The target is the putative Se/S carrier protein-like domain-containing protein from Peptostreptococcaceae.

Target sequence: MDTMYFISFNSTHHSMRLDKILRDNNINIKTIPTPREVTSSCGLSIVFNIEDLEKIKQKIEEFEIDYFGIFKMEKTKDGKRIITKL

Starting binder: SPAAEEETDDALEAFALALAAFQKALDEEGDDDEEKIEKLFNKALKAQRAARKLVRANGTPDQIEQFKQVVEMMKEVVAATKYAEKLGPLIDQ

Modelled complex:
Amino acid sequence: MDTMYFISFNSTHHSMRLDKILRDNNINIKTIPTPREVTSSCGLSIVFNIEDLEKIKQKIEEFEIDYFGIFKMEKTKDGKRIITKL
Amino acid sequence: SPAAEEETDDALEAFALALAAFQKALDEEGDDDEEKIEKLFNKALKAQRAARKLVRANGTPDQIEQFKQVVEMMKEVVAATKYAEKLGPLIDQ
Repeated sequence: MDTMYFISFNSTHHSMRLDKILRDNNINIKTIPTPREVTSSCGLSIVFNIEDLEKIKQKIEEFEIDYFGIFKMEKTKDGKRIITKL
Repeated sequence: SPAAEEETDDALEAFALALAAFQKALDEEGDDDEEKIEKLFNKALKAQRAARKLVRANGTPDQIEQFKQVVEMMKEVVAATKYAEKLGPLIDQ
């Protein structure tokens, strides 16, 4: 996977809430441990497809989901990982 | 089935949680305490085995990909410790 988009959270509770909401709305997601490059979070992150970003943002706002950030992770040619906040 | 898919999702989340706890302990305390590191690794490994069993039996394509991704993250976490040669091979056994 060369590029990954994920949402990190301040708590596992909010990650599980959003996970259920998105799955109930037929949005394809995966749950993974938060990448180590995100230093302010522990716990779970949600991996999503970029074409669903606006739908996901709408659900976050509608249900008042407390999240840390939405990120893009890329692998460089030398194997280094670059994370940018969206 | 919906019930089998939900059980597999629960196991995958438990695996991710156990690995996250292992990663957090390494980040905060380092890897100097071999007994503690092996204990946390074994908890993550147990969760990985449980998820693997369900994914192999009933996994959807998305669940299979999720499992593989979390296993790769587990390998990376272990590879960064002093115990990579001891613990790394256990992940895929």

All structures and binding effects here are computed, not measured, and could be mistaken.

Problem. In binder helix 3, Q66 lies against target K30 and hydrogen-bonds to the backbone of target T31, while E76 forms a salt bridge with target R81. How would you describe the predicted impact of Q66->F with E76->F?

Solution. Strongly negative, most likely, so the starting binder remains the reference. No reliable bound structure emerges. Phenylalanine can make neither polar interaction, which may explain the loss, though neither mutation can be blamed alone.

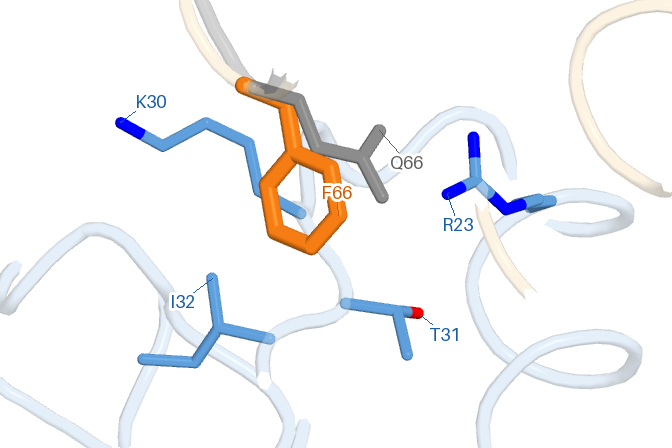
Q66->F laid onto the reference pose, with the old side chain gray, the new one orange, and target R23, K30, T31 and I32 blue. Only one of the repeated predictions is pictured each time, with dashes for its possible hydrogen bonds; the discussion ignores those that don't recur across predictions.

Problem. Binder Q69, in helix 3, hydrogen-bonds to target K30 and touches target I32. Would Q69->L be expected to hurt the binder's grip?

Solution. No, it is predicted to improve it, and this mutant becomes the reference. L69 nestles against target M4 and I32, and binder E13 no longer sits near the like-charged target D19. Nonpolar packing probably outweighs the lost hydrogen bond.

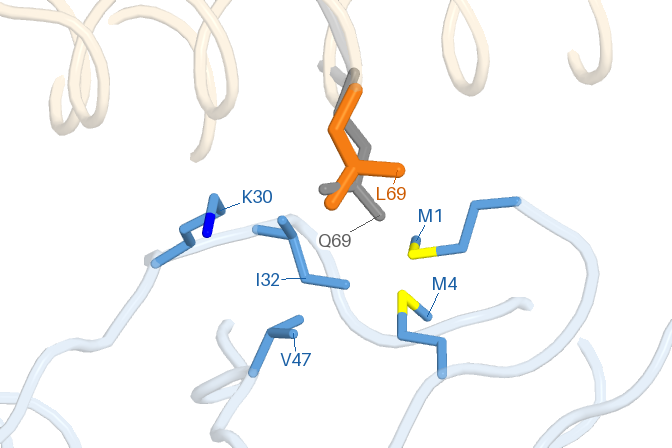
Q69->L with target M4, K30, I32 and V47.

Problem. In binder helix 3, D62 grazes target N28 and K30, and E65 rests on that same lysine. Is the mutant with D62->M and E65->R predicted to bind more tightly or loosely than the reference?

Solution. Much more loosely, by prediction, and no dependable pose is found. Arginine might repel target K30, but the methionine could also contribute.

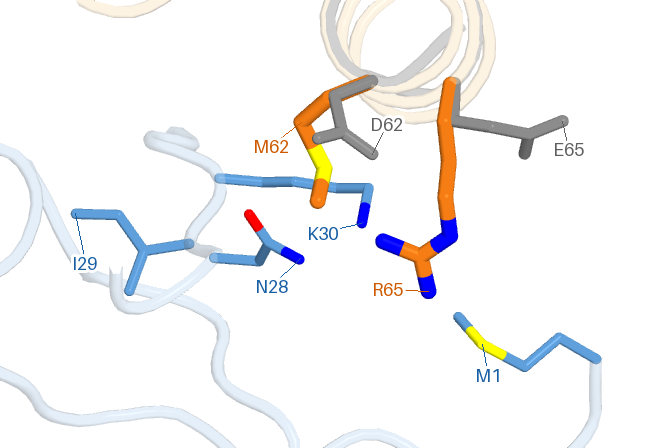
D62->M and E65->R laid onto the reference pose, with target N28, I29 and K30.

Problem. In binder helix 3, Q66 contacts target K30 and T31, and V70 touches target I32 and P33. Would Q66->E with V70->N be expected to raise or lower binding?

Solution. Neither; predicted binding is about the same, and the reference stays. Both new residues hydrogen-bond to the backbone of target T31. Binder E66 adds a salt bridge to target R23, while N70 keeps target I32 but loses P33. The polar gains may offset poorer nonpolar packing.

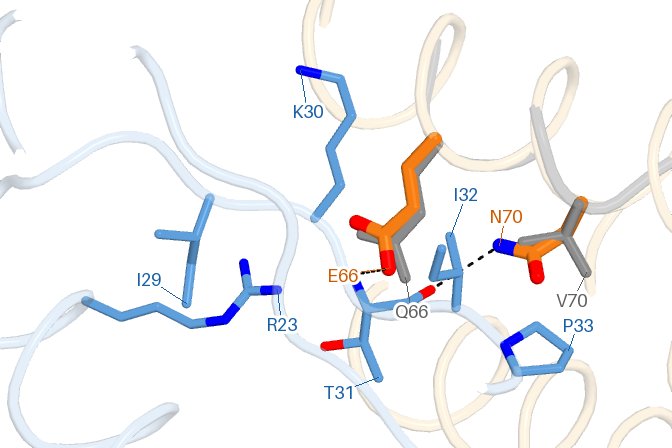
Q66->E and V70->N with target R23, K30, T31, I32 and P33.

Problem. Binder M73, in helix 3, covers target I32, P33 and P35. What impact on binding would you predict for M73->I?

Solution. A strongly negative one, most likely. The binder cannot be placed reliably. Shorter, branched isoleucine presumably cannot follow this surface as flexible methionine does.

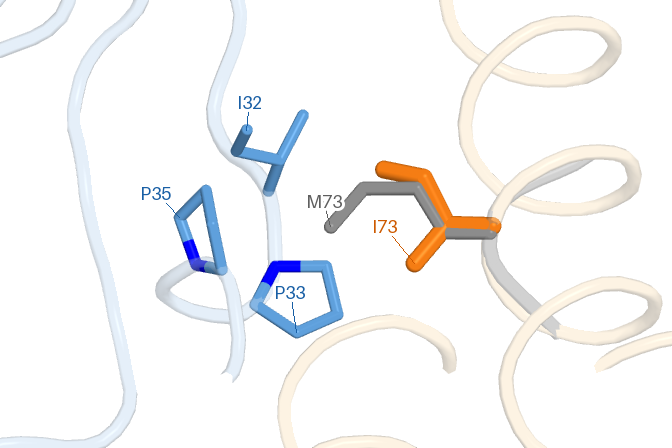
M73->I laid onto the reference pose, with target I32, P33 and P35.

Problem. Binder V70 sits against target I32 and P33. Would you expect V70->I to weaken the binder's hold?

Solution. No, the predicted hold improves, making this the new reference. I70 touches the same two residues, while binder Q66 loses its packing against target T31. The extra carbon plausibly fills the space more snugly.

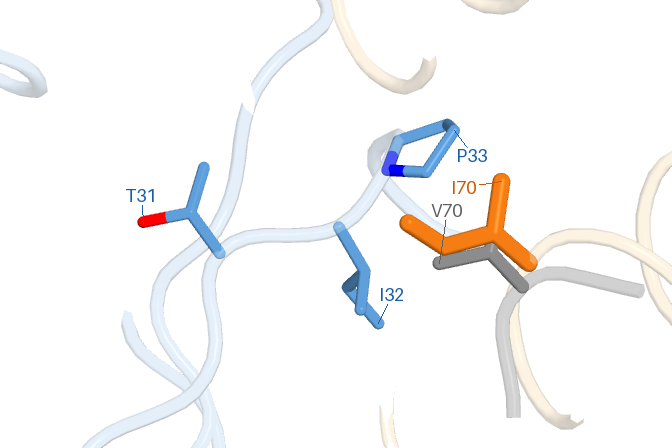
V70->I with target T31, I32 and P33.

Problem. Binder A16, in helix 1, meets target I32 and P33, and binder E76 pairs with target R81. Should A16->L with E76->L give a tighter or looser binder than the reference?

Solution. A far looser one is predicted, with no trustworthy pose. Crowding at position 16, loss of the salt bridge, or both could be responsible.

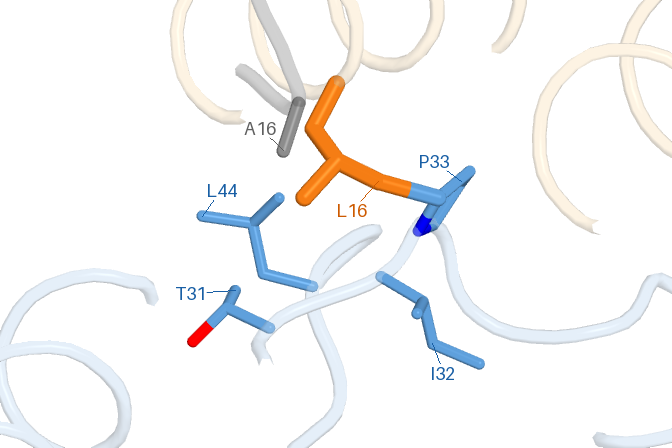
A16->L with target T31, I32, P33 and L44.

Problem. Binder A20, in helix 1, lies against target G43, while binder K82, in a loop, has no consistent target contact. Would A20->I with K82->G be expected to raise or lower binding?

Solution. Lower it sharply, most likely. The bound arrangement becomes uncertain. A close approach to glycine probably leaves little room for isoleucine, although the loop mutation may also matter.

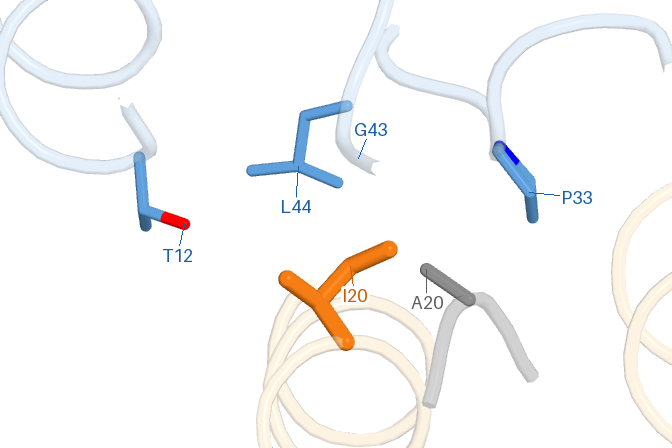
A20->I with target T12, P33, G43 and L44.

Problem. Binder D9, in helix 1, forms a salt bridge with target R23. How would you describe the likely impact of D9->E?

Solution. The prediction is strongly negative. E9 loses the bridge and lies near the negatively charged target D19. The longer side chain seems to carry the same charge into a repulsive spot.

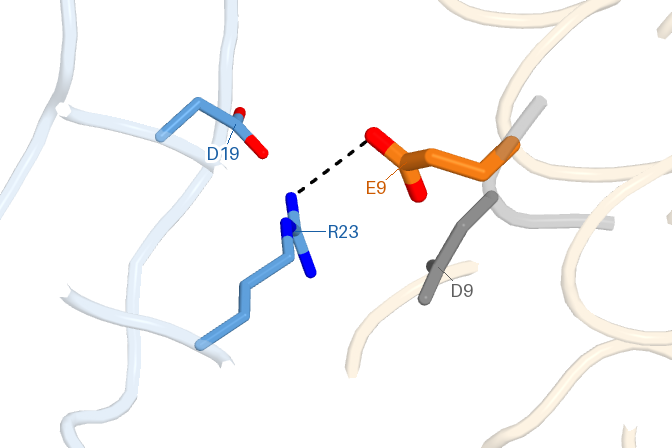
D9->E with target D19 and R23.

Problem. In the current reference, binder D62 hydrogen-bonds to target N28. Would D62->H be predicted to hurt the grip?

Solution. Yes, predicted binding weakens greatly, and no convincing complex results. The bulkier ring may fit poorly here, but there are no new contacts to confirm that.

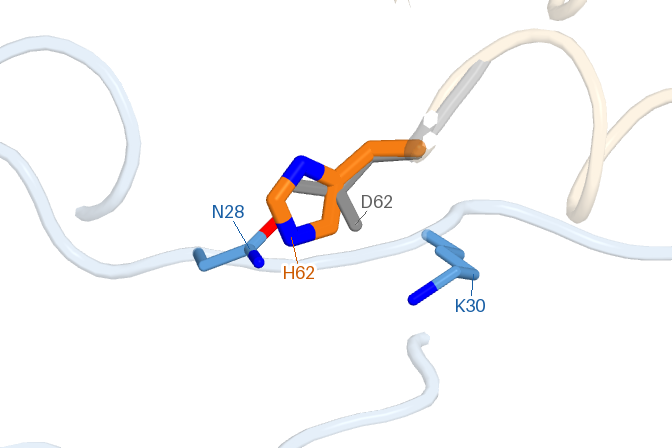
D62->H laid onto the reference pose, with target N28 and K30.

Problem. Binder A16 touches target I32 and P33. Relative to the reference, is the A16->I mutant modelled as tighter or looser?

Solution. Looser, as modelled. I16 additionally reaches target T31 and L44, but binder I70 loses contact with target I32. Added bulk on helix 1 apparently disturbs the packing of helix 3.

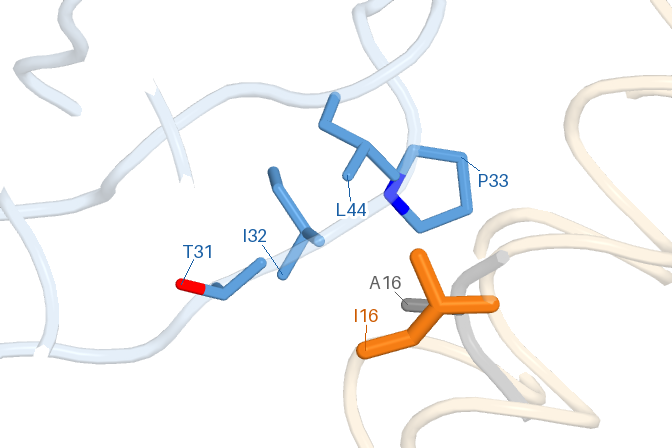
A16->I with target T31, I32, P33 and L44.

Problem. Binder E13, in helix 1, only brushes target M16. Would E13->W be expected to raise or lower binding?

Solution. Lower it greatly, according to the prediction. W13 touches target M16, D19, T31 and L44, so the contacts alone do not explain the decline. The large ring may be hard to accommodate.

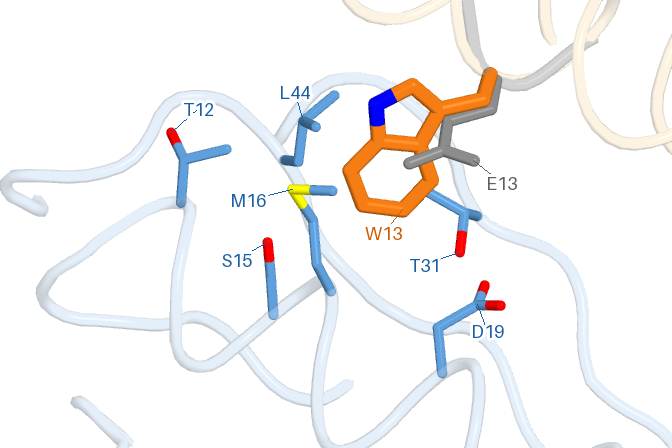
E13->W with target M16, D19, T31 and L44.

Problem. Binder D9 pairs with the oppositely charged target R23. What effect on binding would you predict for D9->R?

Solution. Positive, most likely, and the mutant becomes the reference. R9 lies against target R23 despite their like charges. Arginines can stack, which might compensate for the lost bridge, but the contacts do not clearly explain the gain.

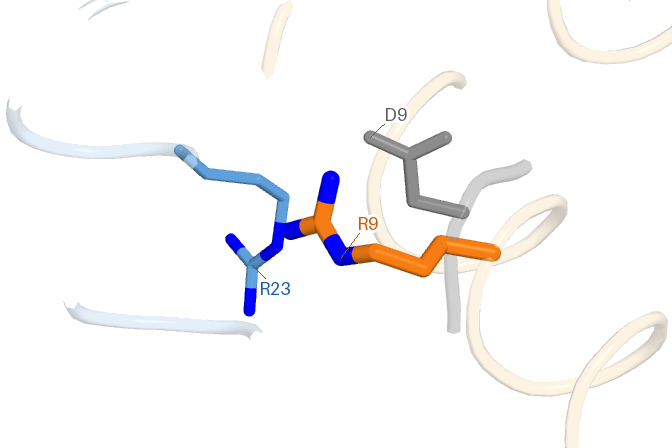
D9->R with target R23.

Problem. Binder E13 now rests on target M16, and binder D62 lightly touches target N28 and K30. Would E13->L with D62->N be expected to hurt the grip?

Solution. No, it is predicted to improve, and both mutations join the reference. L13 keeps the contact with target M16. N62 lies along target K30 and hydrogen-bonds to it and to the backbone of target I29, while binder M73 loses target P35. Leucine plausibly suits methionine, and an amide can donate hydrogen bonds that aspartate cannot, but the credit cannot be divided.

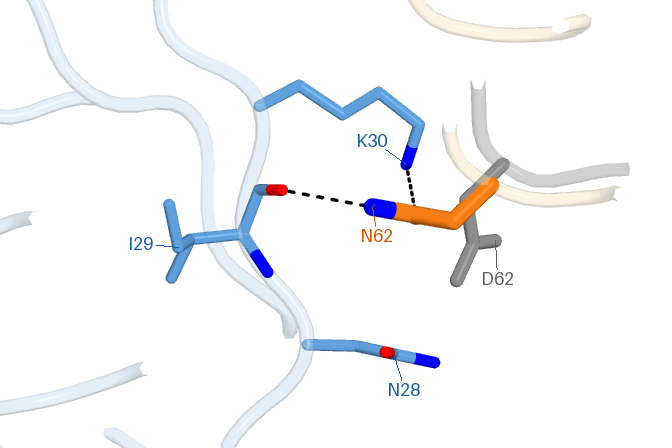
D62->N with target N28, I29 and K30.

Problem. Binder A20 sits against target G43. Is the A20->L mutant predicted to be tighter or looser than the reference?

Solution. Far looser, by prediction. The binder adopts a different pose, with L20 against target M16, D19 and T31. As with isoleucine, the original site seems too cramped.

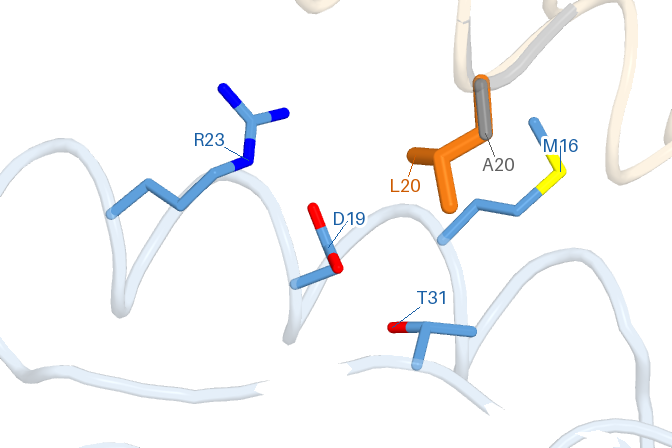
A20->L with target M16, D19, R23 and T31, the old binder laid onto the new pose.

Problem. Binder Q23, in helix 1, hydrogen-bonds to the backbone of target T34 and touches target R36. Would Q23->W be expected to raise or lower binding?

Solution. Lower it, most likely. W23 leans on target P33 and R36, but that packing apparently fails to replace the backbone hydrogen bond.

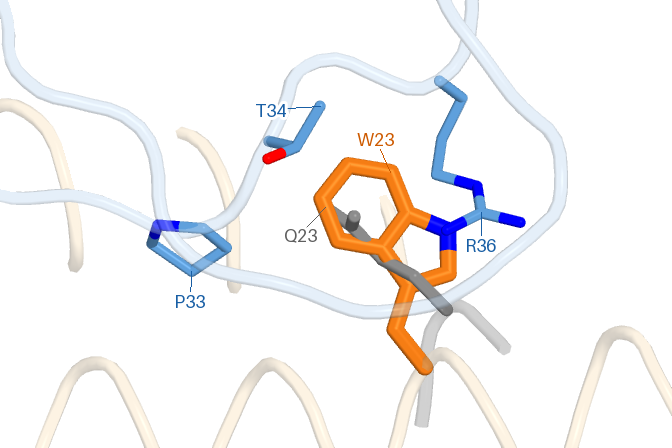
Q23->W with target P33, T34 and R36.

The best design overall carries D9->R, E13->L, D62->N, Q69->L and V70->I. It is predicted to bind far better than the start, with a confidently modelled interface.

Its sequence: SPAAEEETRDALLAFALALAAFQKALDEEGDDDEEKIEKLFNKALKAQRAARKLVRANGTPNQIEQFKLIVEMMKEVVAATKYAEKLGPLIDQ

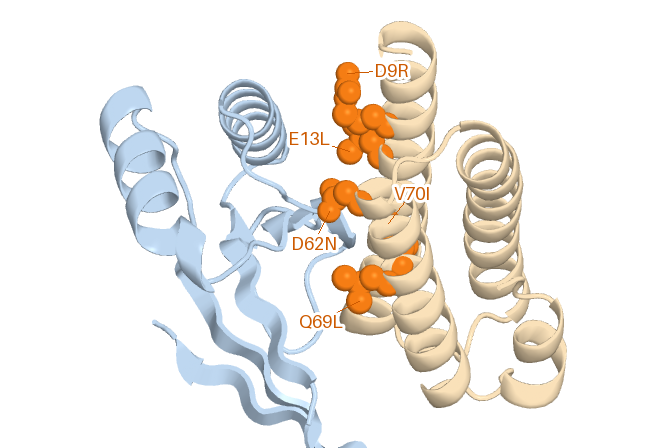
The final complex, with the target pale blue, the binder pale orange, and side chains that differ from the start as orange spheres.

The predictions favor a binder whose helices 1 and 3 surround target I32 and P33 with closely fitted nonpolar side chains: A16, L19, L69, I70 and a flexible M73. Binder L13 and L17 extend this surface to target M16 and L44, and small A20 allows a close approach to target G43.

Around that core, they favor hydrogen bonds from binder Q23, N62 and Q66 to the target backbone at T34, I29 and T31, respectively. Binder D27, E65 and E76 pair with target R36, K30 and R81, though none is tested alone. At binder position 9, arginine is preferred to either acid.

The predictions argue against enlarging binder A16 or A20, and against glutamate at 9, tryptophan at 13 or 23, histidine at 62 and isoleucine at 73. On this surface, a side chain's fit appears to matter more than how many residues it reaches.